The target is cobalamin adenosyltransferase from Sphingomonadales: MNAPGDGDDFVRHAPVLTGTGAQAAIDAAVAHARASGWALGIAVVDSFAQLIAFHRMDDARMVTIDTAIAKAQSAARMGMPSDRVRELLDGGMASASTIPGVVPLGGGMPIMWRGEMIGAIGVSGGTLPADIEVAEAGARAVTG

The starting design is a 63-residue minibinder: MRRVRLNLNGVLMTIELSEDENLEFFLDVADEYFKANGGDSFTEDILAVFEQAYDQSEKEEEQ

Modelled complex:
């Protein structure tokens, strides 16, 4: 048993989303989008908002790459769906639009593993509900 | 539809290209990726990596 203050509480261990896990999330999101007839951009980041993988579906507009990445990063940085940031802005919190590295655009979703956020997925190119629906499908594929 | 796959500095990328989307279009996609990740423009080395991935996808389609 360690004495108090010997440094054991300076660090913690956390699960880390792997490339295999990121690709599993992407594959599930793509399958859902394809079944729905949507052509979207999909990005997955780790818990530090660093890009692990992305997938541009056929006919998805070019801008979906940038916005999918931004939505994933926003969700990872805030620890919440990016649509919650949009709701805050729409509800009158104008400062929500000024948070660095955060966007008020729905379609970003944390990826949770046994109560821990291990990354996030971002989806762009559809309607707001479509982007959210596909992001949820991807996030659920990895949830432990 | 053709898929270009590559791993650039640990990032796994899959870009589906329609029949009309050529090398120039693919390089525009790659440029959008760099803008999203804080880059300004391709170096010749990075350009070669993307061009090689594109060329590989054409060989796989022909087989």
């Amino acid at each position: 048993m360690n004495a108090p203050g010997d440094g054991d509480d300076f660090v913690r261990h956390a699960p880390v989303l792997t490339g295999t896990g990121a690709q599993a999330a992407i594959d599930a999101a793509v399958a859902h989008a394809r079944a729905s007839g949507w052509a979207l951009g999909i990005a997955v980041v780790d818990s530090f908002a660093q890009l692990i993988a992305f997938h541009r579906m056929d006919d998805a507009r070019m801008v979906t790459i940038d916005t999918a990445i931004a939505k994933a990063q926003s969700a990872a940085r805030m620890g919440m769906p990016s649509d919650r940031v949009r709701e805050l802005l729409d509800g009158g919190m104008a400062s929500a639009s000024t948070i660095p590295g955060v966007v008020p655009l729905g379609g970003g979703m944390p990826i949770m593993w046994r109560g821990e956020m291990i990354g996030a997925i971002g989806v762009s190119g559809g309607t707001l509900p479509a982007d959210i629906e596909v992001a949820e499908a991807g996030a659920r594929a990895v949830t432990g | 539809m053709r898929r270009v796959r590559l791993n650039l500095n640990g990032v796994l990328m899959t870009i589906e290209l329609s029949e009309d989307e050529n090398l120039e279009f693919f390089l525009d996609v790659a440029d959008e990726y760099f803008k999203a990740n804080g880059g300004d423009s391709f170096t010749e080395d990075i350009l070669a990596v993307f061009e090689q991935a594109y060329d590989q996808s054409e060989k796989e389609e022909e087989q």

The site centres on the target strand from Ile52 to Arg56, which the binder's second strand pairs with through backbone hydrogen bonds. At one end lies a charged cluster of target residues: Arg34, Arg56, Asp58 and Asp59. Alongside runs a mostly hydrophobic target surface of Leu51, Phe54, Met62, Ile65 and Ile69, edged by Asp66 and faced by the binder's first helix. No experiment stands behind what follows; structures and binding outcomes alike are computed predictions.

The first candidate puts Glu16→Arg into the starting design, and predicted affinity for the target is reduced. Binder Glu16, on the pairing strand, forms a salt bridge with target Arg34 and hydrogen bonds with target His55 and the Asp58 backbone. With arginine the binder cannot be placed reliably, plausibly because a positive charge now faces Arg34. The starting design remains the running best.

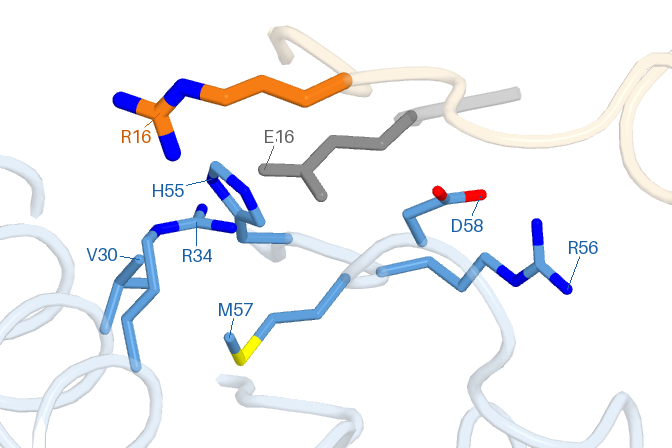
Glu16→Arg laid onto the earlier pose, with the old side chain gray, the new one orange and target residues, including Arg34, His55 and Asp58, blue. In every panel, a dashed line is a polar contact in that particular model; the text goes by what most predictions agree on, which may be fewer bonds.

Val11→Phe is a predicted loss for binding. Binder Val11, early in the same strand, rests against target Leu51. The variant has no dependable pose to inspect, but an aromatic ring may be too bulky here, and valine stays.

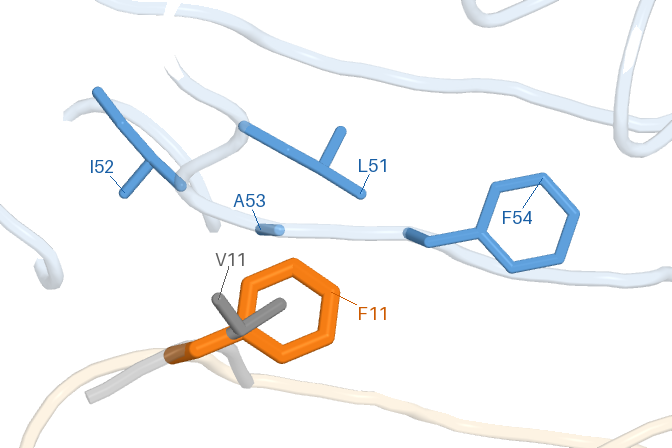
Val11→Phe beside target Leu51, Ile52, Ala53 and Phe54.

The thing to know about Asn37→Leu with Glu61→Ala is that the pair strengthens the modelled interaction. On the binder's first helix, Asn37 only grazes target Leu51 and Ile69, whereas leucine packs against Leu51. Binder position 61, on the second helix, makes no lasting contact either way, and binder Ser18 loses a hydrogen bond to target Asp58. The new packing may help, but neither substitution can be credited alone. Both enter the running best.

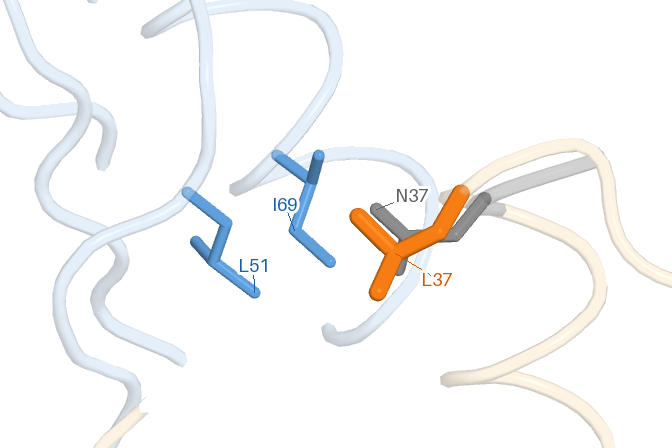
Asn37→Leu beside target Leu51 and Ile69.

Per the model, binding after Asp28→Trp with Ala36→Val moves downward from the running best. Both sit on the binder's first helix, where Asp28 brushes target Met62 and Ala36 lies against target Asp66. Extra bulk could keep the helix from seating, though the variant's placement is uncertain and either change could be responsible. Neither is kept.

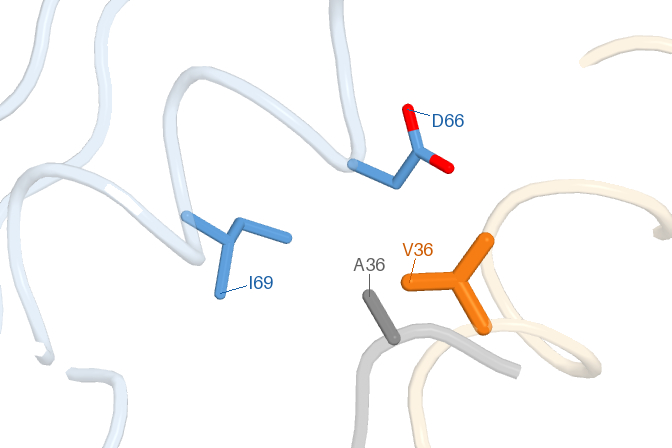
Ala36→Val beside target Asp66 and Ile69.

Predicted affinity after Leu17→Phe is reduced. Binder Leu17, at the end of the pairing strand, has only marginal contact with target Arg56 and Asp58. No convincing complex emerges with phenylalanine, and those slight contacts do not explain why. Leucine stays.

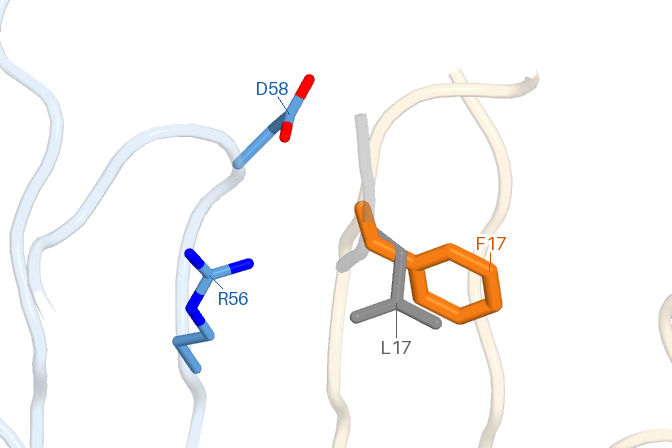
Leu17→Phe beside target Arg56 and Asp58.

Val29→Ile is computed to be roughly binding-neutral. From the binder's first helix, valine touches target Met62 and Ile65, while isoleucine touches Arg56 and Ile65. The extra carbon seems to trade one contact for another, and the running best keeps valine.

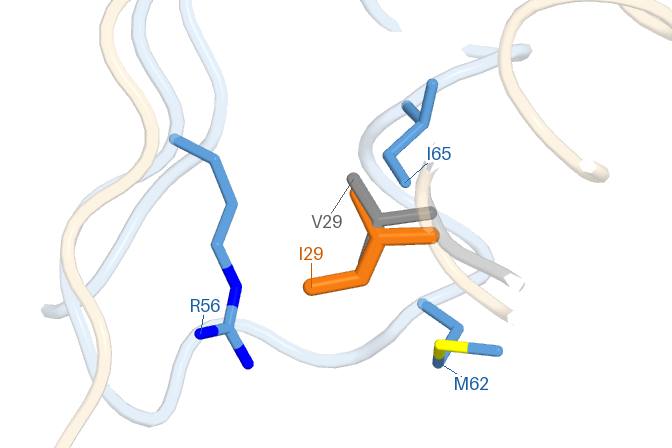
Val29→Ile among target Arg56, Met62 and Ile65.

The point about Glu21→Asp is that it weakens the predicted interaction. Binder Glu21 reaches from a loop to form a salt bridge with target Arg56, close to target Asp59. Aspartate keeps the charge but gives no trustworthy pose; being one methylene shorter, it may fail to reach the arginine. It is dropped.

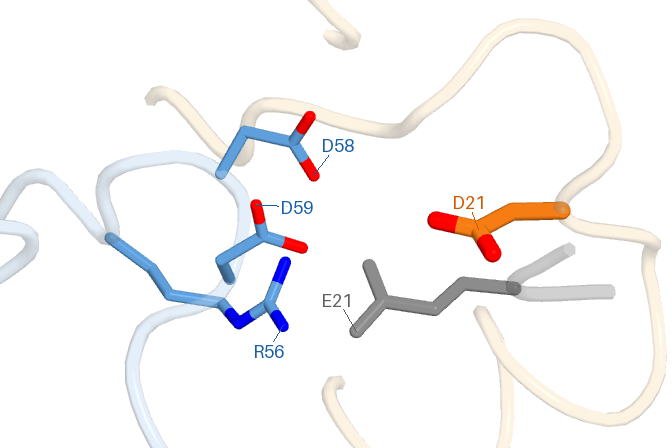
Glu21→Asp near target Arg56, Asp58 and Asp59.

Modelled binding after Met13→Ile moves sharply upward. Both side chains, on the binder's pairing strand, only skim target Phe54, so direct contact does not explain the gain. Elsewhere, binder Val11 picks up target Ile52 and binder Tyr33 settles against Phe54, while binder Glu32 leaves target Met62. A β-branched residue favors strand geometry, so isoleucine may steady the pairing. This candidate becomes the running best.

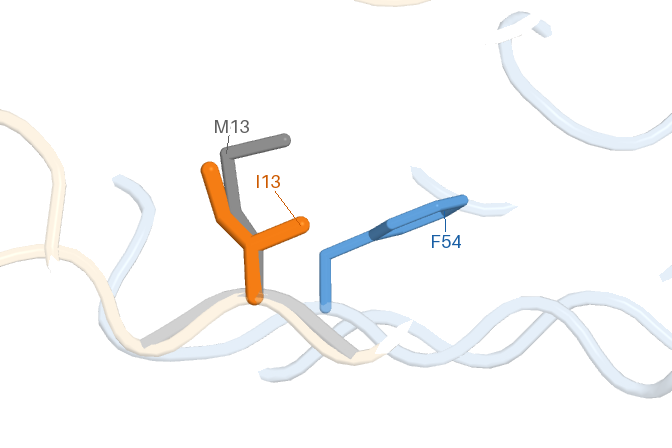
Met13→Ile beside target Phe54.

Expected affinity after Ser18→Lys is about unchanged. Binder Ser18, in the loop after the strand, hardly meets target Asp58 and Asp59. Lysine makes a salt bridge with Asp59, and binder Glu32 returns to target Met62, but binder Glu21 loses its bridge to target Arg56. One ion pair apparently replaces another, and serine stays.

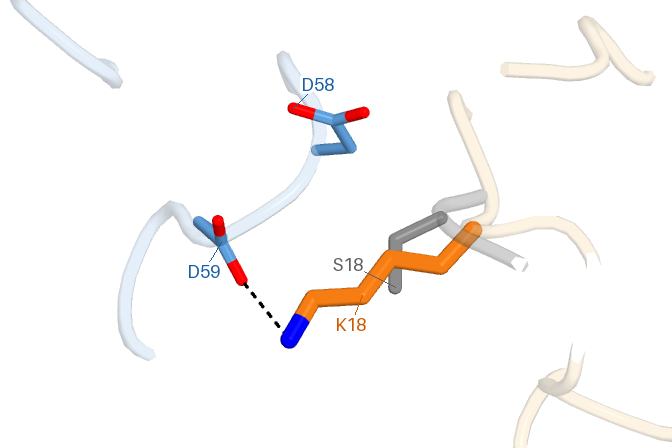
Ser18→Lys beside target Asp58 and Asp59.

Val11→Met with Leu37→Phe is a large predicted loss for binding. Both new side chains still touch target Leu51, but binder position 11 gives up target Ile52 and position 37 gives up target Ile69. Binder Tyr33 also comes off target Phe54. The larger residues may crowd each other around Leu51, though their effects cannot be separated. Neither is carried forward.

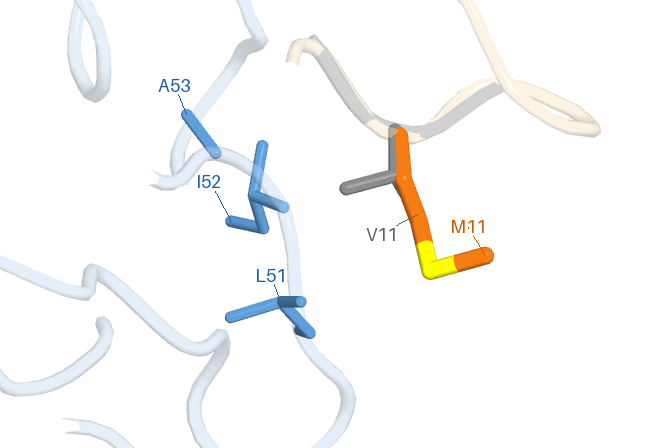
Val11→Met beside target Leu51, Ile52 and Ala53.

What matters about Glu21→Ala is that it greatly weakens the computed interaction. Alanine relieves the like-charge approach to target Asp59, but it also removes the salt bridge to target Arg56 and makes no stable contact itself. New contacts from binder Ser18 and Val29 do not compensate. Taken with the aspartate result, this suggests that both charge and reach count, and glutamate stays.

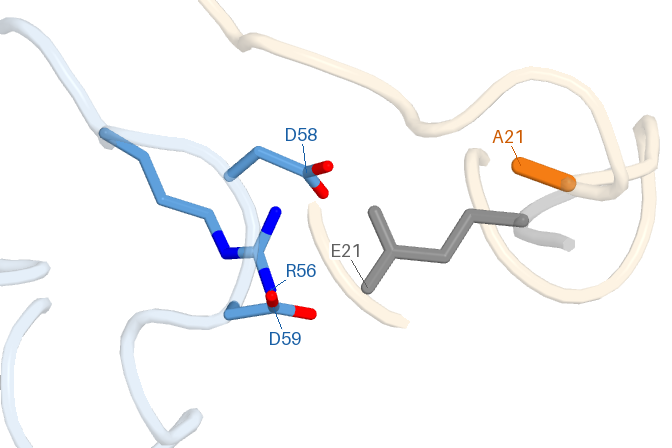
Glu21→Ala near target Arg56, Asp58 and Asp59.

In the model, binding after Leu12→Tyr with Ala36→Lys falls far below the running best. Binder Leu12 fits against target Gly19 and Ala53 while its backbone pairs with target Ile52 and Phe54, and binder Ala36 sits against target Asp66. Lysine might in principle pair with that aspartate, but the candidate finds no reliable binding mode and is dropped. Either position may lack room.

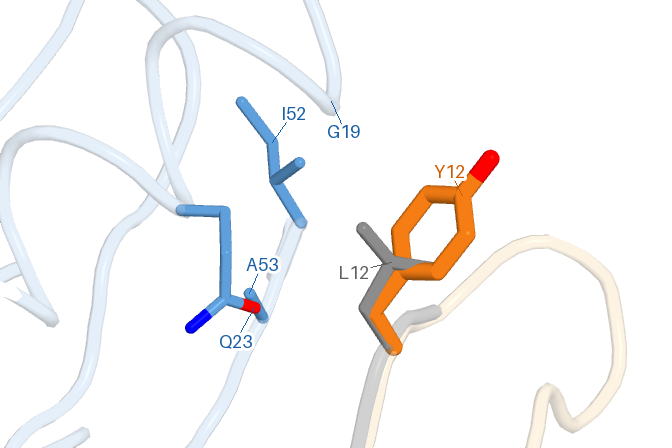
Leu12→Tyr among target Gly19, Gln23, Ile52 and Ala53.

Computed affinity after Lys35→Arg is essentially unchanged. Neither side chain engages the target consistently from this spot on the binder's first helix, and the charge is conserved. The running best keeps lysine.

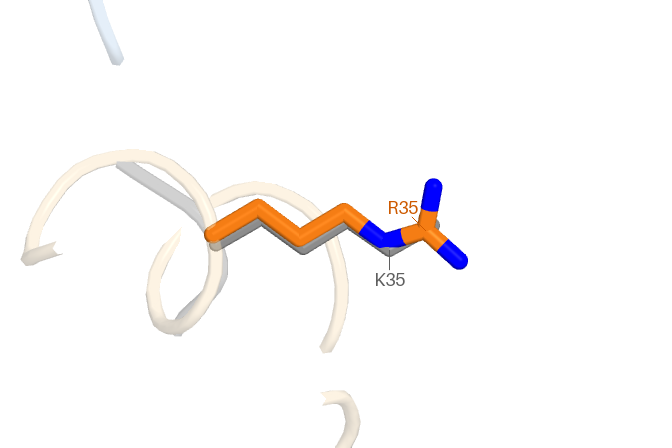
Lys35→Arg, with no target residue near enough to draw.

Glu16→Asn with Glu32→Gln is a heavy loss for predicted binding. Binder Glu32 is at the fringe of target Met62 and Ile65, whereas binder Glu16 ties together target Arg34, His55 and Asp58. A shorter, neutral asparagine cannot make the salt bridge, so it is the likelier cause, but it is not tested alone and the pose is unresolved. Both glutamates stay.

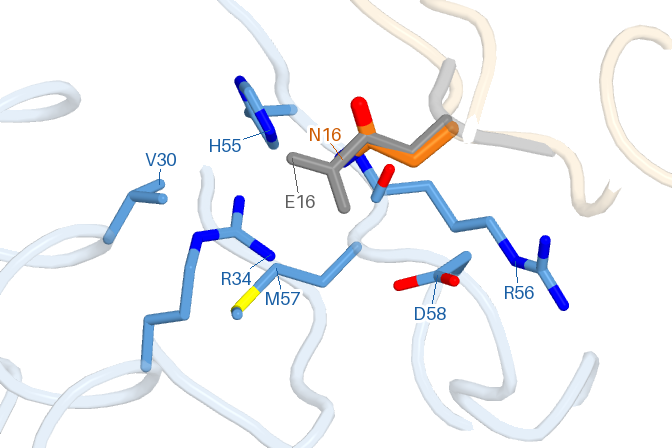
Glu16→Asn laid onto the earlier pose, near target Arg34, His55 and Asp58.

The thing to know about Phe25→Glu with Leu37→Ile is that the pair severely weakens the modelled interaction. On the binder's first helix, Phe25 lies against target Arg56 and Met62, and Leu37 against target Leu51 and Ile69. Burying a carboxylate in place of a ring could be costly, as could β-branching in a helix, but with no credible pose the cause stays open. Neither is kept.

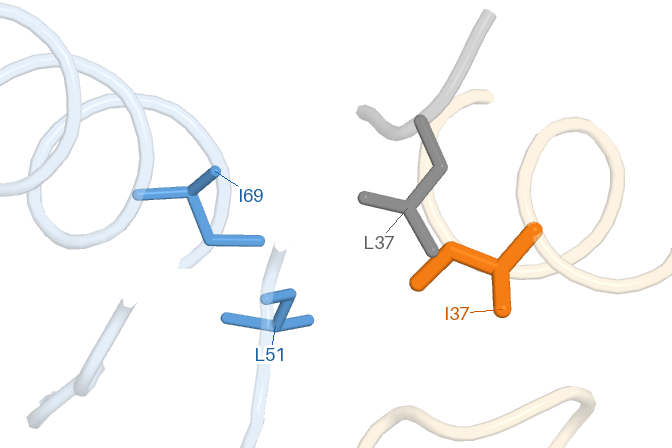
Leu37→Ile laid onto the earlier pose, beside target Leu51 and Ile69.

Per the model, binding after Leu37→Ser moves strongly upward. Serine barely reaches target Leu51 and Ile69, both of which leucine packs against, while binder Val11 gains target Ala53. The contacts hardly account for so large a gain, though a smaller residue may let the neighbouring strand settle closer. This candidate becomes the running best.

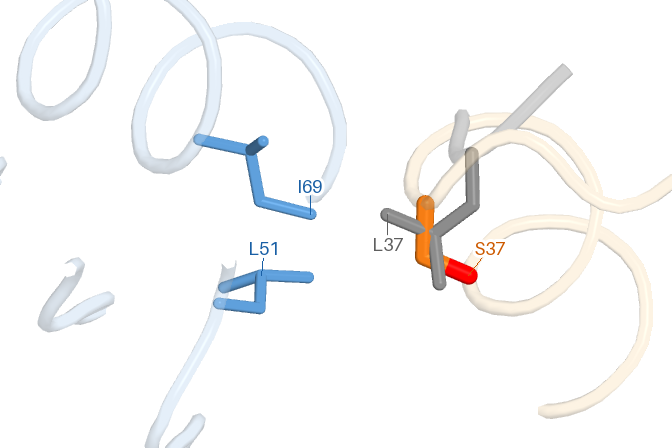
Leu37→Ser beside target Leu51 and Ile69.

Predicted affinity after Val29→Ile, tried on this new background, is about unchanged. Binder Val29 now touches only target Met62. Isoleucine adds target Arg56 and Ile65, but binder Phe25 loses its own contact with Arg56, which may cancel the benefit. Valine stays.

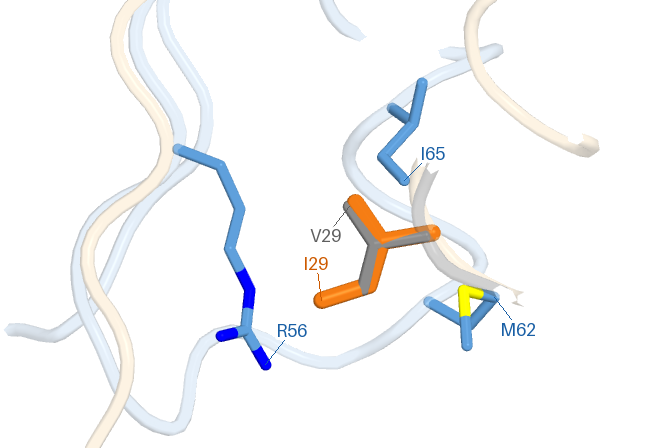
Val29→Ile among target Arg56, Met62 and Ile65.

The best design overall carries Met13→Ile, Asn37→Ser and Glu61→Ala, and has a confidently modelled interface with far better predicted binding than the start: MRRVRLNLNGVLITIELSEDENLEFFLDVADEYFKASGGDSFTEDILAVFEQAYDQSEKEAEQ

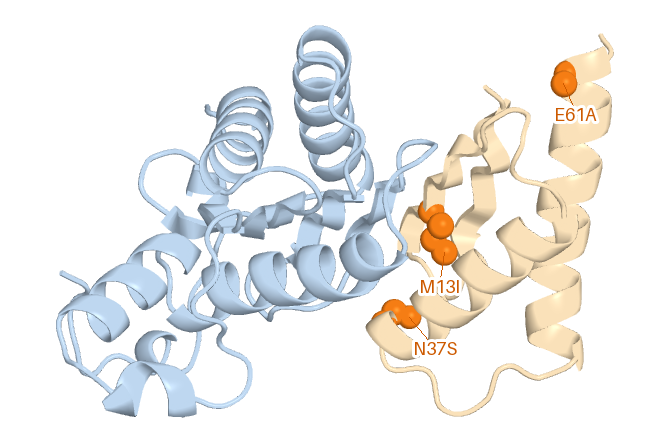
The final complex, with the target pale blue, the binder pale orange and side chains that differ from the start as orange spheres.

The predictions favor a binder that pairs a strand with target Ile52 to Arg56 through the backbones of its Leu12, Thr14 and Glu16. Along that strand they prefer aliphatic side chains: valine at 11, leucine at 12 and 17, and especially isoleucine at 13. At the charged end they favor glutamate at binder positions 16 and 21, to meet target Arg34 and Arg56 respectively.

On the binder's first helix, the favored design covers the hydrophobic surface with Phe25, Val29 and Tyr33, with isoleucine tolerated at 29, and keeps small residues beyond them: alanine at 36 and serine at 37. The changes to avoid are reversing the charge at 16, shortening or removing the acid at 21, and placing a ring at 11 or 17. Added bulk at 12 or 36 and an acid at 25 also look unfavorable, though that evidence comes only from paired substitutions. An extra contact brings little predicted benefit here when it displaces a neighbour's.